# Shaping a nanobody against a fungal SCP domain protein

Our target was an SCP domain-containing protein from the fungal family Teratosphaeriaceae.

Target sequence: MSPSATGAISYTGEALQSAVLNSTNYYRTQHQASGLTWDTTLATYAQDYAEKCLWQHSGGPYGENLAEGYSSPALGIDAWANEEKKYNYAKPKFSESTGHYTQLVWKNTTTVGCGAVQCTNDASNGVNGWYLVCEYTPRGNVEGEYREEVKKPGEGSNDKPGFGGASDPHSGRRLLGALAAAYALLAFCV

The site consisted mostly of loops, flanking a short stretch of strand and part of a helix. We approached it with a nanobody, a single antibody domain with three binding loops, CDR1 to CDR3.

Starting nanobody: QVQLVESGGRLVQTGGSLRLSCAASGDTDSIGRMGWFRQAPGKEREFVAAINLTDGSAYYADSVAGRFTISRDNAKNTVALQMNSLKPEDTAIYYCAARPSYYSPGPDTYWGQGTQVTVSS

Predicted structure:
């Protein structure tokens, strides 16, 4: 099976739900956060929004992470998680470069629902390729709550490879550092 | 910030081939995807091709699929666009573009200066 066909399977139906929950909860457990459960209202919202193929936040009432152009949902989620290397636990606050990570591991968030579309929108603000939209409730990234909601990983967690098979260059494992492909994918949670 | 420098645009005849190159410099760790857009006279800028720098996935506009190939050299932060079977309607200013892996209130897309491609009859 070609990589594209494998990625398409991971993005559709119950495979998407499983891929998102497995990857998301892999990171949440490392950060002292309870696993999320799937919410079909969020998933319907996310799918409907993803079908617009617009590279911008939807403006809805949920936490929201976006990713474009990854061959699997797990790789997109790895990229959100890798923002942690830029997060300053000593001065916890919102930052554009870490907001997907902080939403991903936000302790008070309990549910997630995602949608995905293989987009072909040629406009300059359009998406081309796989577009992953994830919605979270209760929304994270609430000003003043970062210290309580975003916890350091447990001892040794920063050394683990990413769920999708990529590793964080800051993991401290030089033997695995050759796997450290930069992940840079995002959605901005409002 | 990120700077993008395109090269390779020129005049070619219909049916010809041309290779564009784009080099990224600056804060390149934030870039997740690079690609090309083009703007023909009197038209809006439109997507041509993009490649994800992490996994090499490439995407093409329907109008160029099968004729253009995007490729990357991550060690050099460079992407190239090989354009074959060129048509007069491919005449445009071609812009290199880079997107962060995430959408943020900062620049949602970095743009190069553009390089002119002209395909003559």
């Amino acid at each position: 099976m070609s990589p594209s066909a494998t990625g398409a399977i991971s993005y559709t139906g119950e495979a998407l739900q499983s891929a998102v929950l497995n990857s998301t909860n892999y990171y949440r457990t490392q950060h002292q956060a309870s696993g999320l459960t799937w919410d079909t209202t969020l998933a319907t919202y996310a799918q409907d929004y993803a079908e617009k193929c617009l590279w911008q936040h939807s403006g809805g009432p949920y936490g929201e992470n976006l990713a474009e152009g990854y061959s699997s949902p797990a790789l997109g989620i790895d990229a959100w998680a890798n923002e942690e290397k830029k997060y300053n636990y000593a001065k916890p606050k919102f930052s554009e470069s870490t907001g997907h990570y902080t939403q991903l591991v936000w302790k008070n968030t309990t549910t997630v629902g995602c949608g995905a579309v293989q987009c072909t929108n040629d406009a300059s603000n359009g998406v081309n390729g796989w577009y992953l939209v994830c919605e979270y409730t209760p929304r994270g990234n609430v000003e003043g709550e970062y210290r309580e909601e975003v916890k350091k990983p447990g001892e040794g967690s920063n050394d683990k490879p990413g769920f999708g098979g990529a590793s964080d260059p800051h993991s401290g494992r030089r033997l695995l550092g050759a796997l450290a492909a930069a992940y840079a994918l995002l959605a901005f949670c409002v | 910030q990120v700077q993008l420098v395109e090269s390779g645009g020129r005049l070619v005849q219909t049916g010809g081939s041309l290779r564009l190159s784009c080099a990224a410099s600056g804060d390149t760790d934030s870039i997740g995807r690079m690609g090309w857009f083009r703007q023909a006279p009197g038209k809006e800028r439109e997507f041509v091709a993009a490649i994800n720098l992490t996994d090499g996935s490439a995407y093409y506009a329907d109008s160029v699929a099968g004729r253009f190939t995007i490729s990357r050299d991550n060690a050099k932060n460079t992407v190239a666009l090989q354009m074959n079977s060129l048509k007069p309607e491919d005449t445009a200013i071609y812009y290199c573009a880079a997107r962060p892996s995430y959408y943020s209130p900062g620049p949602d897309t970095y743009w190069g200066q553009g390089t002119q491609v002209t395909v003559s009859s």

All the structures and binding effects you will meet here were computed, and none was measured. Numbering runs sequentially along each chain rather than following an antibody scheme. Mutations were always in the binder, and each design was compared with the current lead, initially the starting nanobody.

## 1. G32P/Y59K/R99M

We began with G32P/Y59K/R99M, and predicted affinity for the target fell. In CDR3, R99 had formed a salt bridge with target E68 and hydrogen bonds to the backbone of target S124 and G126, which methionine cannot reproduce. Y59 in CDR2 had rested against target G69 and G129, while G32 in CDR1 had no lasting contact. The variant could not be placed reliably, and no single mutation could be blamed.

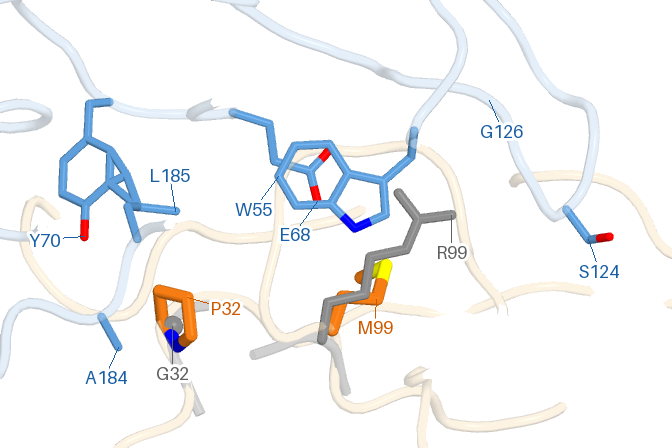
R99M and G32P on the earlier pose near target W55, E68 and S124, with old side chains gray, new ones orange and target residues blue. Dashes in these pictures mark polar contacts in a single prediction; the text counts only contacts that most of the models share.

## 2. S30I/I31M/N52D

Introduced into the current lead, S30I/I31M/N52D produced a predicted loss in binding. The two CDR1 positions had made no regular contact, but N52 in CDR2 had hydrogen-bonded to the backbone of target G69. The new pose was uncertain, though aspartate may have been unwelcome so near the negative charge of target E68.

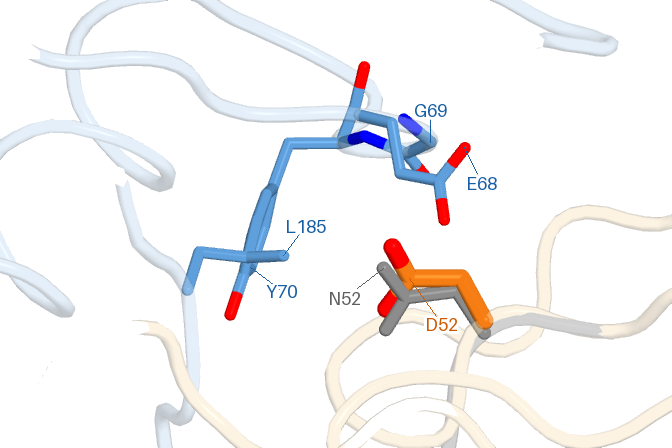
N52D, laid onto the earlier pose, beside target E68, G69 and Y70.

## 3. D55S/S104H

The binder with D55S/S104H was expected to bind less avidly than the current lead. D55 in CDR2 had hydrogen-bonded to target S71, and S104 in CDR3 had leaned on target E96. A shorter serine or a bulkier histidine could have disturbed these contacts, but no dependable pose emerged to tell us.

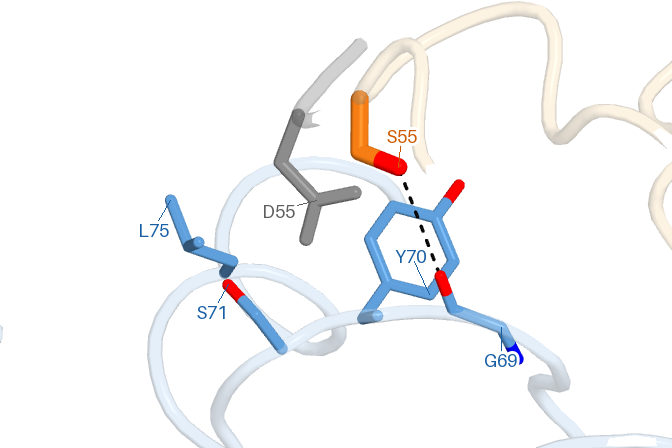
D55S near target G69, Y70 and S71.

## 4. R99T/Y103F/S104E

Predicted binding deteriorated after R99T/Y103F/S104E, all in CDR3, and the pose was unresolved. Threonine gave up the salt bridge to target E68, and glutamate brought a like charge toward target E96. Y103, which had only grazed target H57 and H100, lost its hydroxyl. Any of these could have contributed.

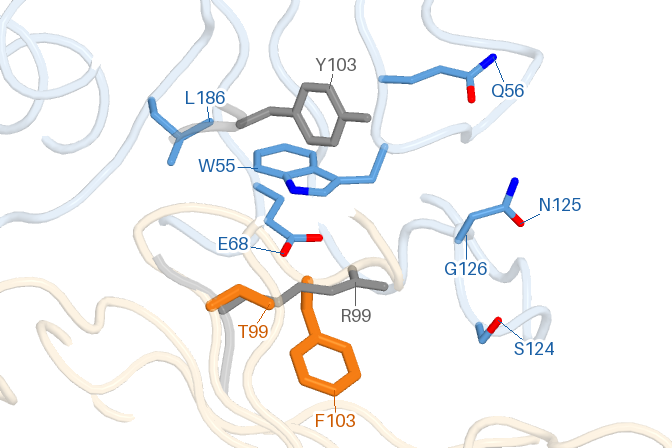
Y103F and R99T, laid onto the earlier pose, near target W55, E68 and S124.

## 5. S101V

Next the binder was modified through S101V in CDR3, and its computed affinity held steady. Serine had brushed target L66 and Y70, whereas valine settled against target A79. That small hydrophobic contact apparently added little, and we kept the starting nanobody.

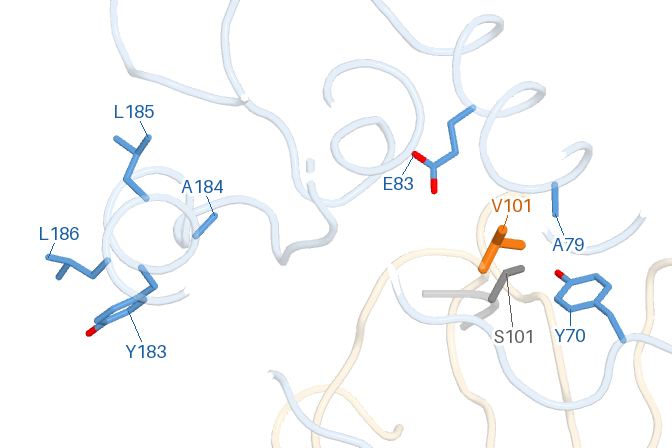
S101V near target Y70, A79 and E83.

## 6. N52F/Y102K

N52F/Y102K produced a large gain in predicted binding and became the current lead. Phenylalanine traded the hydrogen bond to target G69 for a broad contact across target E68, G69 and N128. In CDR3, Y102 had lain against target S97 and H100, while lysine met target E96, a plausible partner for a positive side chain.

The pose also shifted. Binder Y103 gained hydrogen bonds to target H57, E64 and E96, while binder R33 and F47 lost theirs to target N128 and D122, respectively. The credit belonged to the pair of mutations together.

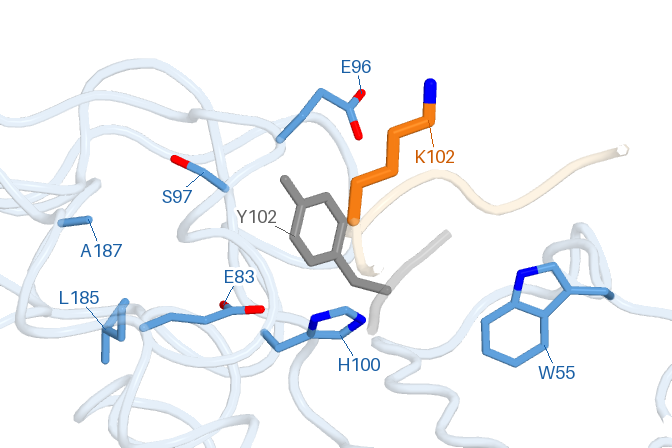
Y102K near target E96, S97 and H100.

## 7. F52I/Y59D/G106P

The binder carrying F52I/Y59D/G106P was expected to bind far less avidly, and it found no trustworthy pose. It lost the ring over target E68 and G69, and the ring against target N128 and G129. G106 in CDR3 had shared a backbone hydrogen bond with target W55, which proline, with its constrained backbone and no amide hydrogen, may have prevented.

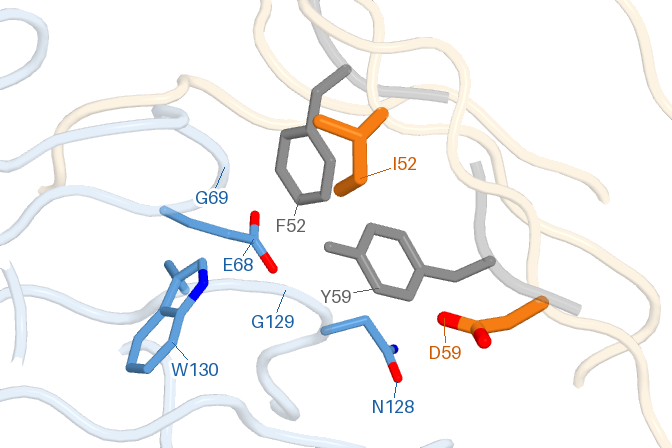
Y59D and F52I near target E68, G69, N128 and G129.

## 8. R99N/Y103L/G106W

After R99N/Y103L/G106W, modelled binding deteriorated sharply and the binder's position became unclear. Asparagine lacked the charge to pair with target E68. Leucine replaced a tyrosine now nestled among target H57, F94, E96, G99 and H100, and tryptophan added bulk where the backbone had met target W55. Each was a plausible cause.

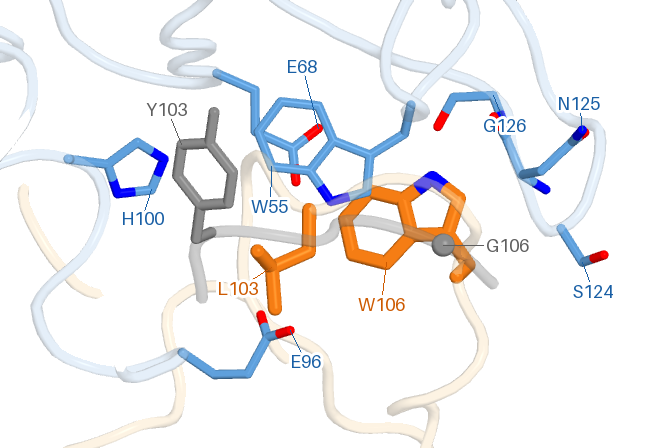
Y103L and G106W, laid onto the earlier pose, near target W55, E96 and H100.

## 9. G32L/D55S/S104N

With G32L/D55S/S104N, predicted affinity rose, and this design became the current lead. Leucine reached target W55 and E68, where glycine had offered no side chain. Binder S55 hydrogen-bonded to the backbone of target G69 in place of S71. N104 kept serine's hydrogen bonds to target E96 and added close contact. Notice that D55S had also appeared in design 3, with another partner and background, so neither result told us its individual worth.

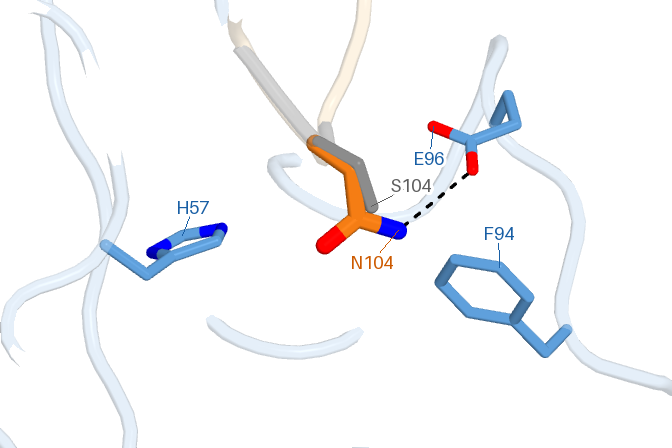
S104N near target H57, F94 and E96.

## 10. P105L

Introduced alone, P105L produced a loss in computed binding. This CDR3 proline had fitted against target W55, Q56, H57 and L66, whereas leucine lay against target F94 and E96 in a shifted pose. Binder D27 and D29 gained salt bridges to target K86, but binder S55 and N104 each lost a hydrogen bond. The compact, rigid proline probably helped seat the loop.

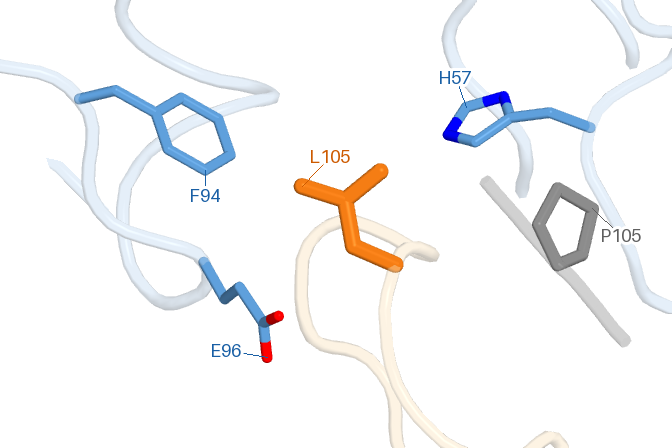
P105L near target H57, F94 and E96, with the old binder laid onto the new pose.

## 11. Y103S

The binder with Y103S was expected to bind far less avidly than the current lead. Here we saw the tyrosine tested alone. Its ring had filled the space among target H57, F94, E96, G99 and H100, and its hydroxyl had reached the backbone of target E64. Serine was presumably too short for either job, and the binder no longer docked convincingly.

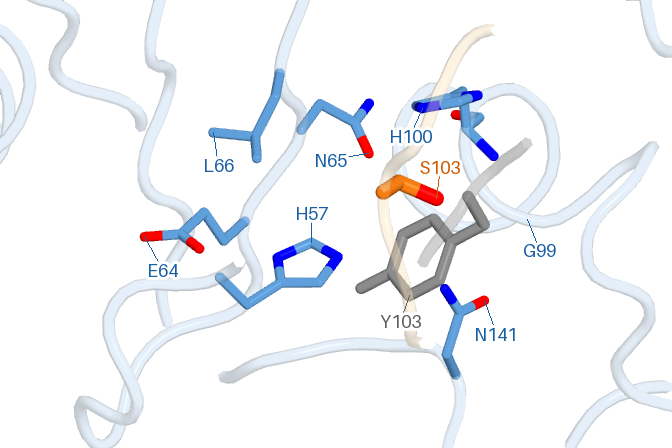
Y103S near target H57, E64, G99 and H100.

## 12. F52E

Predicted binding deteriorated greatly after F52E. Phenylalanine had covered target E68, G69 and N128, but glutamate retained only G69. The pose moved, and although binder R33 formed a salt bridge with target E68, binder L32, T54 and S55 lost contacts. Both the missing ring and a negative charge near target E68 could have mattered.

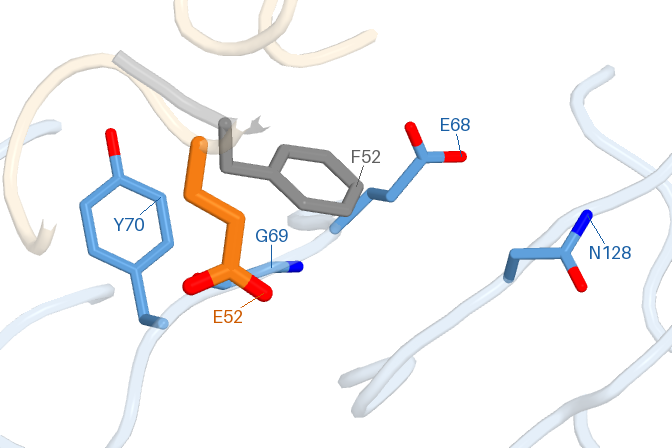
F52E beside target E68, G69 and N128.

## 13. L53M/Y59D

When the binder was modified through L53M/Y59D in CDR2, its predicted affinity fell steeply, leaving no credible pose. L53 had scarcely met the target, whereas Y59 had rested against target N128. Losing that ring, and bringing an acid near target D122, seemed the likelier cause, although Y59D was never tested alone.

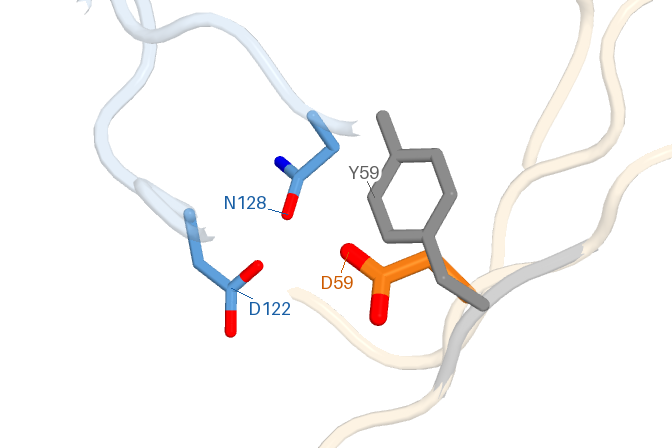
Y59D, laid onto the earlier pose, near target D122 and N128.

## 14. P107G

P107G in CDR3 produced a gain in predicted binding and became the current lead. Proline had pressed against target S124, while glycine only skimmed target W55, S124 and N125. However, neighbouring binder D108 gained a backbone-to-backbone hydrogen bond with target S124. Glycine's flexibility probably let the chain turn into position for that bond.

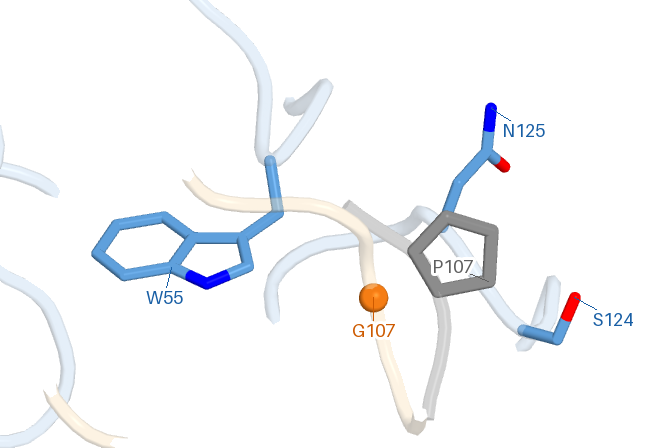
P107G near target W55, S124 and N125.

## 15. F52I

The binder with F52I alone was expected to bind far less avidly. Isoleucine kept contact with target G69 but lost E68. As the pose shifted, binder L32 also left target E68 and binder D108 lost its bond to target S124, despite a new salt bridge from binder R33. Since a hydrophobic replacement fared as poorly as a charged one, the broad, flat ring itself seemed to matter.

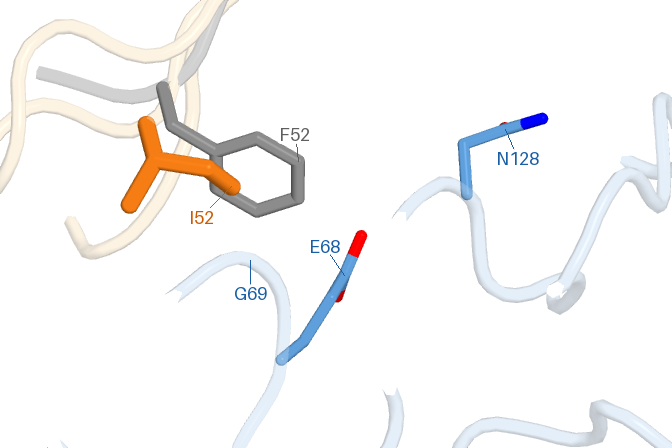
F52I beside target E68, G69 and N128.

## 16. R99F/S101E

Modelled binding deteriorated markedly after R99F/S101E, and the pose could not be established. Phenylalanine might have matched arginine's contact with target W55, but not its bonds to target E68, S124 and G126. S101 had made no persistent contact, and glutamate added charge near an acidic surface. Every design replacing R99 had lost ground, though always with other mutations present.

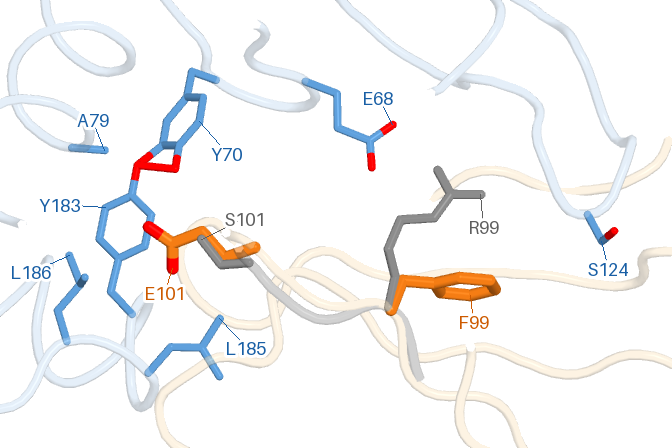
R99F and S101E, laid onto the earlier pose, near target E68, Y70 and S124.

## What this target wanted from a binder

The best design was design 14, carrying G32L/N52F/D55S/Y102K/S104N/P107G. It was predicted to bind far better than the start, with a confidently modelled interface.

Final nanobody: QVQLVESGGRLVQTGGSLRLSCAASGDTDSILRMGWFRQAPGKEREFVAAIFLTSGSAYYADSVAGRFTISRDNAKNTVALQMNSLKPEDTAIYYCAARPSKYNPGGDTYWGQGTQVTVSS

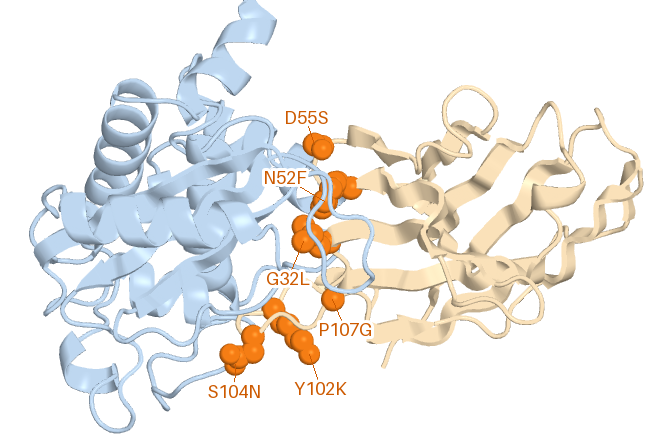
The final complex, with the target pale blue, the binder pale orange and side chains that differ from the start as orange spheres.

The predictions most clearly favored an aromatic ring at binder position 52 over target E68 and G69, and a tyrosine at 103 reaching between target H57 and H100. They favored proline at 105 against target W55, Q56 and L66, but glycine at 107, apparently freeing binder D108 to meet the backbone of target S124.

Less directly, since these positions changed only in groups, they favored arginine at 99 paired with target E68, tyrosine at 59 against target N128, leucine at 32 and a small polar serine at 55. Lysine at 102 and asparagine at 104 suited target E96.

The changes to avoid were removing the key rings, replacing R99 and, more tentatively, crowding G106 or adding acids near target E68, E96 and D122. Salt bridges gained in a shifted pose never made up, in these predictions, for the fit that was lost.